# A minibinder against DNA polymerase III subunit chi

The target is DNA polymerase III subunit chi from unclassified Gammaproteobacteria.

Target sequence: MTRVDFYVLPEGAAPMRFACDMAARILADQLNVHIHADSRADAVALDGMLWTFRDISFLPHALADDRTPDPAPIIIGWLGQAPTTDAVLINLSHELPDFAGGFRRVIEPVAASPEARAESRERYRQYRELGWELSSQQMDQDQGHANL

Starting binder sequence: MSKAEKLAVIAAEIAKVEDAIGQLNEKIAEVKAKYKAGEISKKEFKKDNKGYKKNRKWQKNKLALLEKEYEEVAAQ

Computed backbone of the complex, before any changes:
Amino acid sequence: MTRVDFYVLPEGAAPMRFACDMAARILADQLNVHIHADSRADAVALDGMLWTFRDISFLPHALADDRTPDPAPIIIGWLGQAPTTDAVLINLSHELPDFAGGFRRVIEPVAASPEARAESRERYRQYRELGWELSSQQMDQDQGHANL
Amino acid sequence: MSKAEKLAVIAAEIAKVEDAIGQLNEKIAEVKAKYKAGEISKKEFKKDNKGYKKNRKWQKNKLALLEKEYEEVAAQ
């Protein structure tokens, strides 16, 4: 049974940066992560962000179309298919990916904007109709203070 | 893309992976030192050490793949 955890971000917080930080935490618990983006351009931006911060730049990661010797524990994709790993999906796309049910846990970051909140409510309804377990939590203001 | 441009792209990726391996070597040494100093538990040490070594193995395998790719392009 897939579980979906919604993370409601404070105003000014970036979902991509949250995804990088969460991926690092999940990998530290020895679980594999698939980050799903809307497009290859967004995935490339995420890849660049993972290389930027020294506290996460050593973590193995790859774009879904990269040539690698073994599957990376953090994979960034935008395609309609995911690797066979079924641990954790971080959904940064605007839609529910068809493969989401293959993961035990789905993370849904929710930006503070009215548009992001409306999209999140629609995905919440879709997940509920699938019979999946749902949770929601408000992230700490210190992590996403608006004047940052 | 020219041969020189392809080689430069691969070399830049090699440098990033080499830096990641260096950081992982530092992390492994640090966690071992903390355990010997009694600053972390045996359970914490085993978890972190295993994770860093697994990550380092992946990065080393990636480096080998990139070095082979570099030589293949250079031989063209």
């Amino acid at each position: 049974m897939t579980r979906v955890d919604f993370y409601v971000l404070p105003e000014g917080a970036a979902p991509m940066r949250f995804a990088c930080d969460m991926a690092a935490r999940i990998l530290a618990d020895q679980l594999n992560v698939h980050i799903h983006a809307d497009s290859r351009a967004d995935a490339v931006a995420l890849d660049g962000m993972l290389w930027t911060f020294r506290d996460i730049s050593f973590l193995p990661h790859a774009l879904a179309d990269d040539r690698t010797p073994d599957p990376a524990p953090i994979i960034i994709g935008w395609l309609g298919q995911a690797p066979t790993t079924d641990a954790v999906l971080i959904n940064l796309s605007h839609e529910l990916p068809d493969f989401a049910g293959g993961f035990r846990r789905v993370i849904e970051p929710v930006a503070a904007s009215p548009e992001a909140r409306a999209e999140s409510r629609e995905r919440y309804r879709q997940y509920r109709e699938l019979g999946w377990e749902l949770s929601s939590q408000q992230m700490d203001q210190d992590q996403g203070h608006a004047n940052l | 893309m020219s041969k020189a441009e392809k080689l430069a792209v691969i070399a830049a990726e090699i440098a990033k992976v080499e830096d990641a391996i260096g950081q992982l070597n530092e992390k492994i040494a640090e966690v071992k030192a903390k355990y010997k100093a009694g600053e972390i538990s045996k359970k914490e040490f085993k978890k972190d050490n295993k994770g860093y070594k697994k990550n380092r193995k992946w990065q080393k395998n990636k480096l080998a793949l990139l070095e082979k790719e570099y030589e293949e392009v250079a031989a063209q």

Every structure and every verdict on binding here comes from computation, not from experiment.

## The binder's helices against the target's R54–P73 stretch

W58M, in the binder's second helix, is predicted to weaken binding severely. In the starting sequence, this tryptophan lies against target P60, T68 and A72 and hydrogen-bonds to the target backbone at D70 and P71. With methionine, the binder cannot be placed reliably on the target. A flexible thioether offers neither the flat face nor the NH donor of an indole, so the substitution probably removes an anchor.

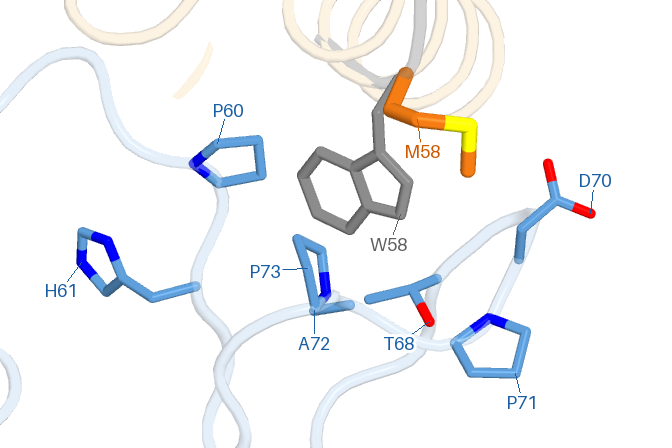
Binder W58M laid onto the earlier pose, with the old side chain in gray, the new one in orange, and target residues including P60, T68, D70, P71 and A72 in blue. The close-ups each come from a single predicted structure, whose polar contacts are dashed; the discussion ignores those that don't recur across predictions.

Q23W, in the first helix, appears strongly detrimental to predicted binding. The glutamine rests on target R54 and F58 and hydrogen-bonds to S57, whereas tryptophan keeps only F58. Binder N55 gains a hydrogen bond to the backbone of target F58, but binder L24, K27 and Y52 all lose touch with that residue. The large ring seems to crowd out its own neighbors.

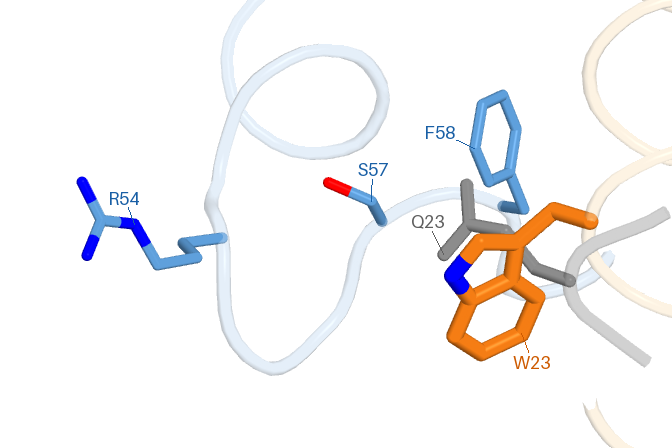
Binder Q23W beside target R54, S57 and F58.

If the binder is edited by K47T/L65R, it is expected to bind much less strongly. Binder K47 forms a salt bridge with target D29, while threonine merely grazes target Q30. At binder position 65, leucine lies along target R67 and T68; arginine keeps T68 and hydrogen-bonds to it, but leaves R67. Binder N61 also comes away from target P69. Either substitution could be responsible.

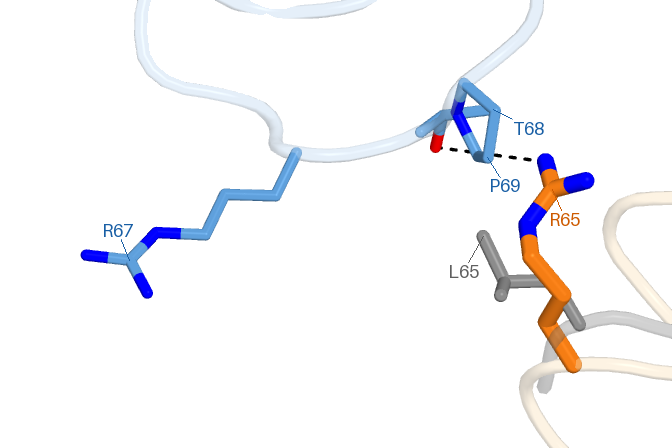
Binder L65R beside target R67, T68 and P69.

The predicted effect of Q23K/K47T on affinity is strongly detrimental. Lysine at position 23 abandons target R54, S57 and F58 for W51, the threonine finds no lasting partner in place of target D29, and binder L65 slips off target R67. A positive charge may be unwelcome near target R54, though K47T, shared with the previous design, could account for both losses.

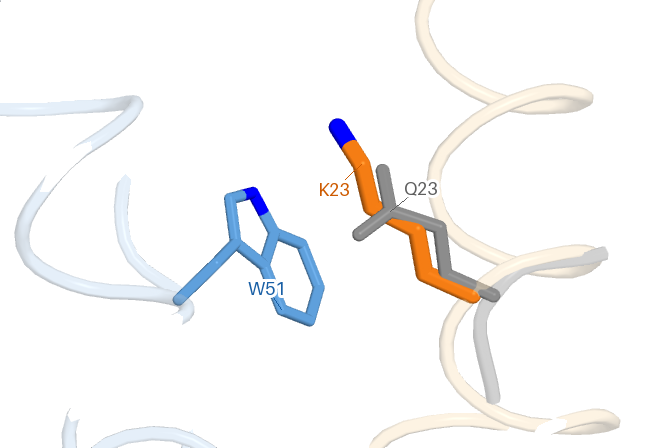
Binder Q23K near target W51, with the old binder laid onto the new pose.

The model says Q23I strengthens the interface. Isoleucine keeps the packing against target R54 and F58 and gives up the hydrogen bond to S57. Elsewhere, binder N61 gains a hydrogen bond to target D70, and binder L65 loses target R67. A compact hydrophobic side chain plausibly suits the target's phenyl ring better than an amide does, without the bulk of tryptophan. This design becomes the parent sequence, on which further substitutions are made and judged.

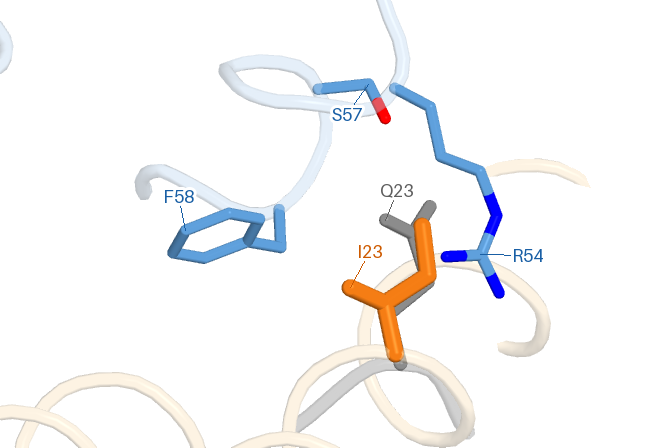
Binder Q23I beside target R54, S57 and F58.

Relative to that parent sequence, K27G/K50R is predicted to be highly detrimental to binding. Binder K27 had leaned on target F58 and binder K50 had only brushed target Q30; now no convincing complex emerges. Glycine removes a packing side chain and tends to destabilize helices, which makes it the likelier cause, although this design does not separate the two.

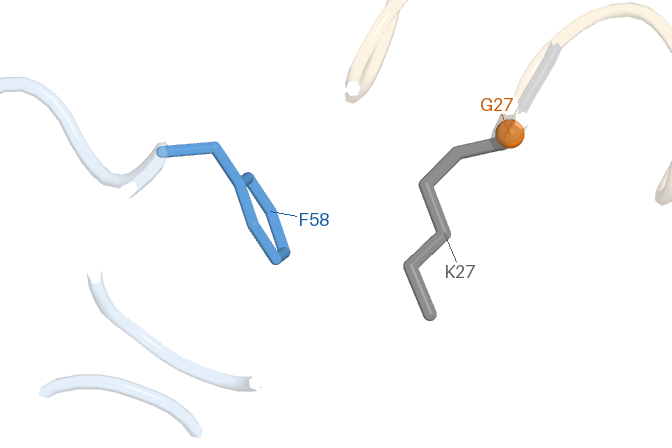
Binder K27G laid onto the earlier pose, next to target F58.

I23P/K50R sharply weakens computed binding. The isoleucine that met target R54 and F58 is gone, and again the binder has no dependable placement. Proline lacks the backbone NH that a helix needs and may distort the first helix where it meets the target. Since K50R appears in both of these designs, it cannot be cleared.

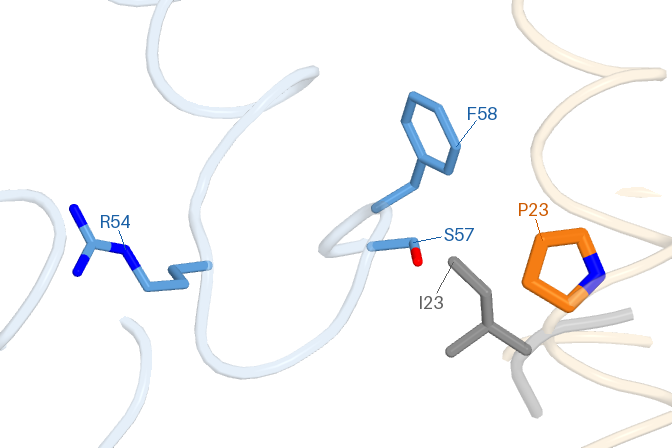
Binder I23P beside target R54, S57 and F58.

## The surface around target L59 and P60

Y52W/N55F appears beneficial to modelled binding. Binder position 52 touches target F58 with either ring. The larger change is at position 55, where asparagine reaches only target P60 but phenylalanine spreads across target L27, L59, P60 and P73. Binder K62 picks up packing against target P69, while binder N61 loses its hydrogen bond to target D70. Covering a nonpolar patch of leucines and prolines with an aromatic ring is a reasonable explanation, though neither substitution is tested alone. Both join Q23I in the parent sequence.

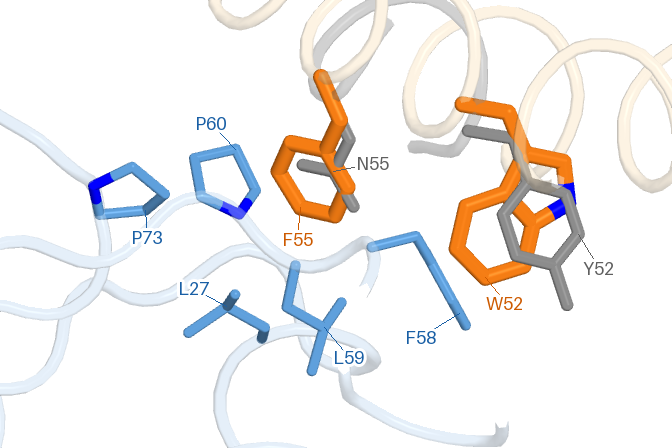
Binder Y52W/N55F among target L27, F58, L59, P60 and P73.

With F55W/Q59W added, the binder is expected to bind more strongly still. Tryptophan 55 holds on to target L27, L59 and P60 and trades P73 for F58. At position 59, glutamine supplies a hydrogen bond to the backbone of target F58; tryptophan preserves it and also lies against target W51, F58, L59, P60 and H61. An indole can donate a hydrogen bond as an amide does while burying far more surface, which probably helps offset binder W52 losing target F58. Both substitutions pass into the parent sequence.

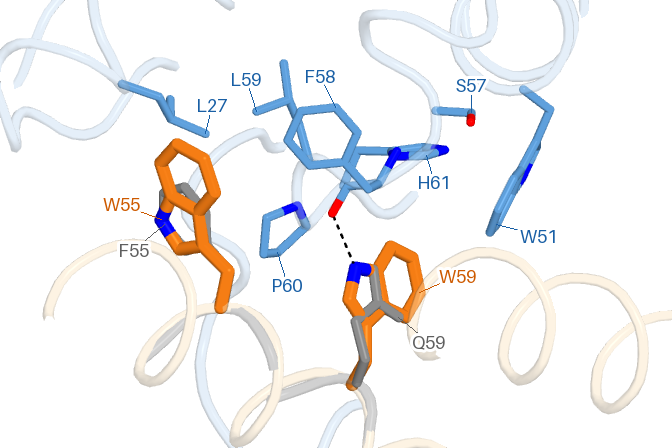
Binder F55W/Q59W among target L27, W51, F58, L59, P60 and H61.

## The flanks at target W51 and R67

The computed effect of A20F/E69D on affinity is heavily detrimental. Binder A20 touches target F58, and phenylalanine extends that contact to W51 and S57. Binder position 69 keeps its salt bridge to target R67 as aspartate, and binder W52 regains target F58. These contacts do not explain the loss. The space at position 20 may be too tight for a ring, or the shorter acid may pair less comfortably.

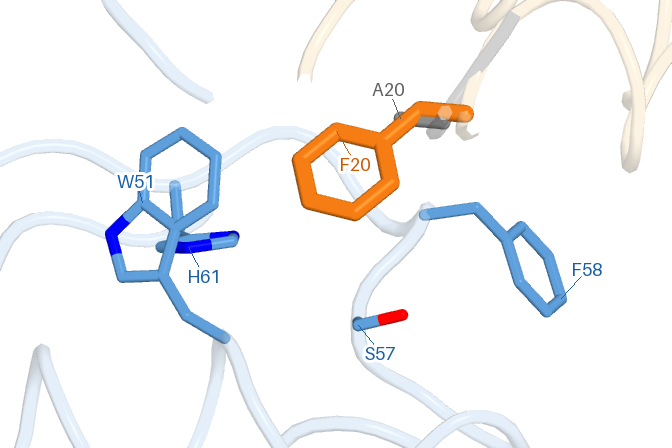
Binder A20F beside target W51, S57, F58 and H61.

According to the model, I23A/L65F weakens the interface. Alanine still touches target F58, though it has less surface to offer. Phenylalanine 65 keeps target R67 and T68 and reaches P69, which binder N61 and K62 both relinquish. K62 also exchanges its hydrogen bond to the backbone of target R67 for a salt bridge with target D66, and binder W58 gains packing against target P71. The cost could lie in thinner coverage of target F58 or in the rearranged loop contacts.

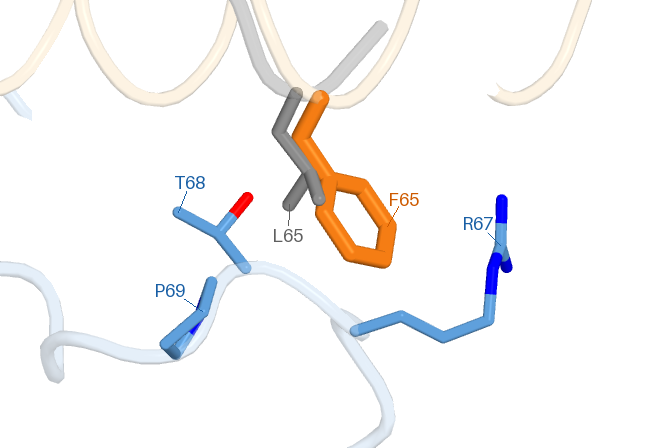
Binder L65F beside target R67, T68 and P69.

K16R is likely neutral for predicted binding, relative to the parent sequence. Lysine and arginine both lie against target W51, and either long, positively charged side chain can suit an aromatic face. The parent sequence keeps its lysine.

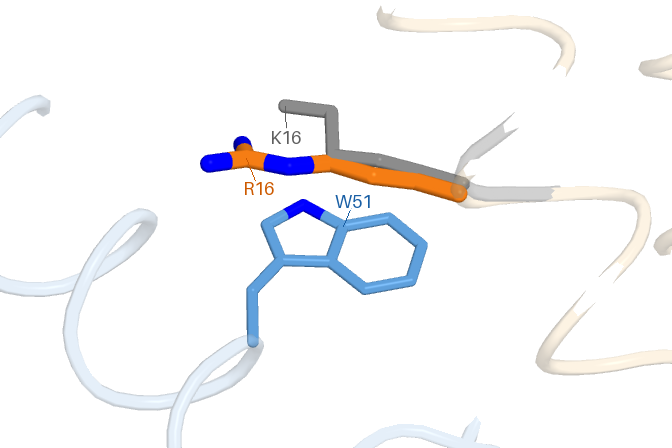
Binder K16R next to target W51.

## The second helix over target F58–H61

W59N weakens modelled binding. Asparagine retains the hydrogen bond to the backbone of target F58 but loses the packing against target W51, F58, L59, P60 and H61. Because this is a single substitution that spares the polar contact, it is good evidence that the ring's surface matters in its own right.

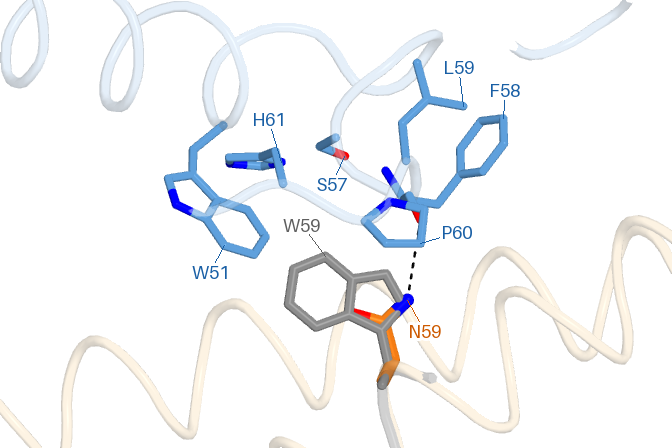
Binder W59N beside target W51, F58, L59, P60 and H61.

W55N/W59Q, which restores the starting residues at both positions, appears very detrimental in the prediction. Asparagine 55 is left touching only target P60, and glutamine 59 keeps only the backbone hydrogen bond to target F58. The return of binder W52 to target F58 does not compensate. The loss exceeds that of W59N, suggesting that the ring at 55 contributes too, although the two designs carry different amides at 59.

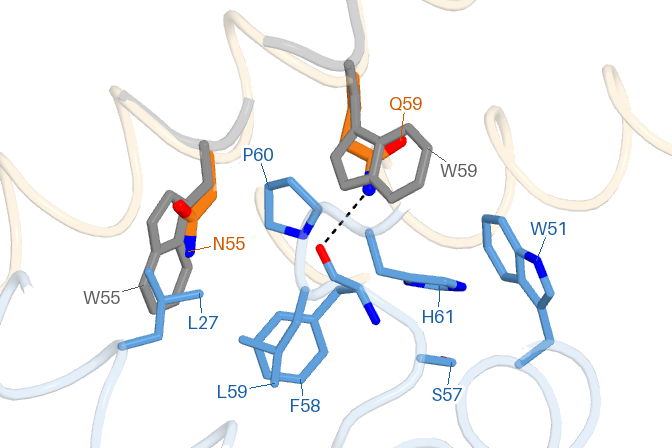
Binder W55N/W59Q among target L27, W51, F58, L59, P60 and H61.

If the parent sequence takes W59S, it is predicted to bind less strongly. Serine just skims target P60, losing both the broad packing and the backbone hydrogen bond. Binder V17 now meets target W51, and binder W58 adds packing against target A62 and D70. However, binder N61 and K62 leave target P69, and K62 loses its hydrogen bond to target R67. As with asparagine, a small polar residue apparently cannot replace the indole.

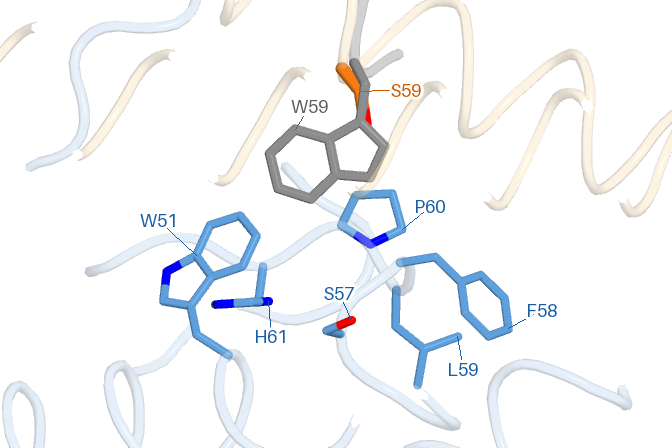
Binder W59S beside target W51, F58, L59, P60 and H61.

## The target's D66–D70 loop and the rim of F58

For N61I, no effect on affinity is expected. Asparagine rests on target P69, whereas isoleucine makes only glancing contact with T68 and P69. Binder K62 loses its hold on target R67 and P69, while binder W58 gains packing against target A62, D70 and P71. These shifts may roughly cancel, and the substitution is not kept.

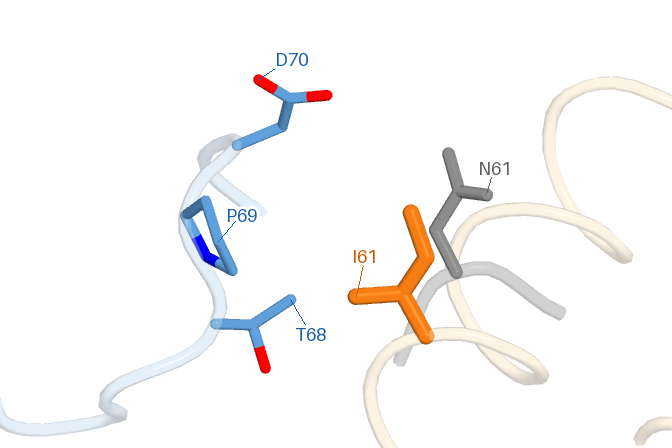
Binder N61I beside target T68, P69 and D70.

The model says K62R/E69D leaves the interface about as strong as before. Lysine 62 hydrogen-bonds to the backbone of target R67 and lies against P69; arginine instead forms a salt bridge with target D66 and rests on T68. Either acid at binder position 69 pairs with target R67, so the loop seems to accept more than one polar arrangement. That E69D is tolerated here also points toward A20F as the trouble in the earlier pair, without proving it. The parent sequence stays unchanged.

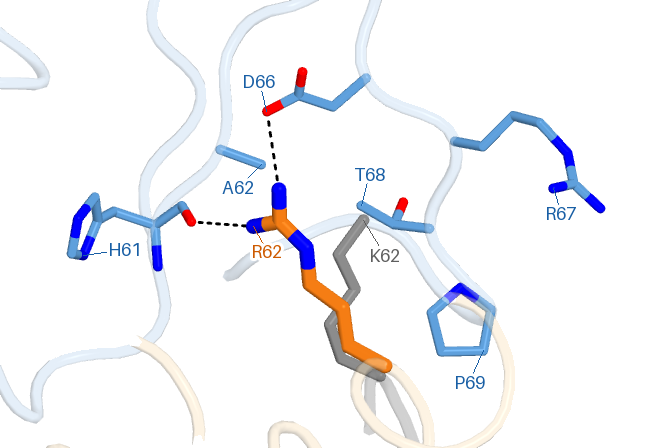
Binder K62R beside target D66, R67, T68 and P69.

Against the parent sequence, L24K/N61V is predicted to be severely detrimental to binding. Binder L24 had touched target F58 and binder N61 target P69, but this design yields no trustworthy bound arrangement. Since position 61 tolerates isoleucine, a close relative of valine, suspicion falls mainly on the charge introduced into the hydrophobic cluster around target F58.

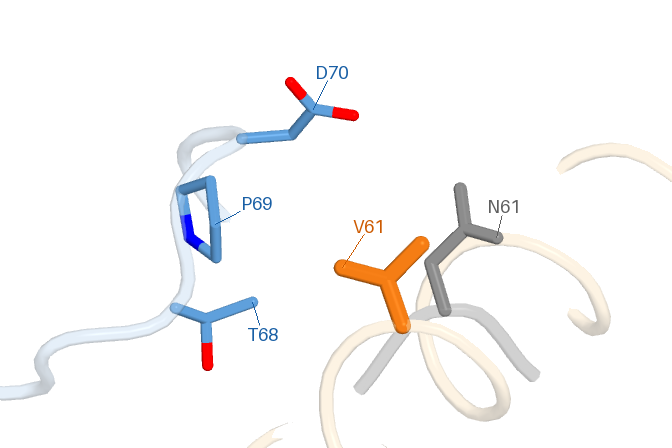
Binder N61V beside target T68, P69 and D70.

L24F greatly weakens predicted binding. Phenylalanine still contacts target F58, but binder W55 moves off that residue and onto target P73, and binder W58 gains packing against target P71. Such modest changes do not fully explain so large a loss. The rigid ring may disturb the fit of binder W55, implying that position 24 needs the shape of leucine as well as its hydrophobicity.

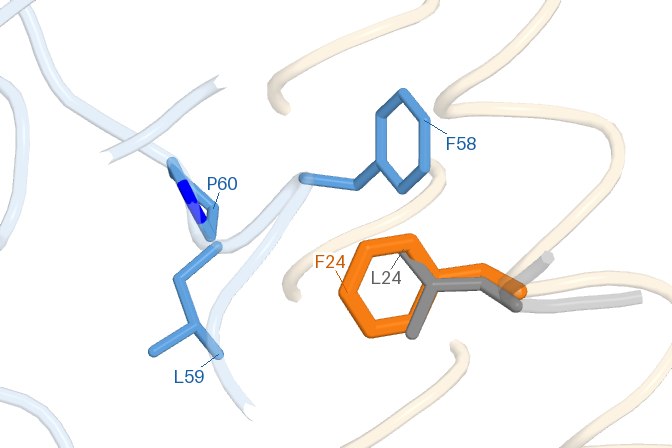
Binder L24F beside target F58, L59 and P60.

## The interface as a whole

The best design carries Q23I/Y52W/N55W/Q59W. It is predicted to bind far better than the starting sequence, and its interface is modelled with confidence.

Final binder sequence: MSKAEKLAVIAAEIAKVEDAIGILNEKIAEVKAKYKAGEISKKEFKKDNKGWKKWRKWWKNKLALLEKEYEEVAAQ

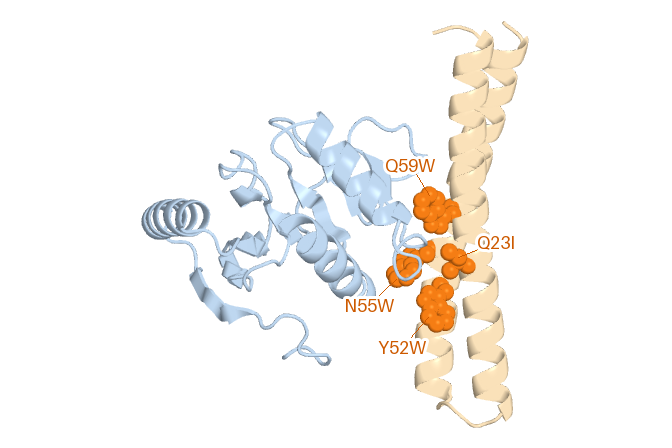
The whole final complex, with the target in pale blue, the binder in pale orange, and the side chains that differ from the start as orange spheres.

The predictions favor a binder that covers target F58, L59 and P60 with large aromatic residues from its second helix. Binder W55 extends toward target L27, while binder W58 and W59 each combine broad packing with hydrogen bonding to the target backbone. On the first helix, they favor smaller aliphatic side chains around target F58: alanine at 20, isoleucine at 23 and leucine at 24, supported by the long chain of binder K27.

The edges look more permissive. Binder position 16 takes lysine or arginine against target W51, and position 61 takes asparagine or isoleucine. A basic residue at 62 and an acidic one at 69 suit the target loop around R67, with binder L65 packed between them.

The predictions argue against methionine at binder position 58, small polar residues at 55 or 59, and bulky rings at 23, 24 and probably 20. With less certainty, because the evidence comes from paired substitutions, they also discourage proline or glycine in the contact region of the first helix, lysine at 23 or 24, and threonine at 47.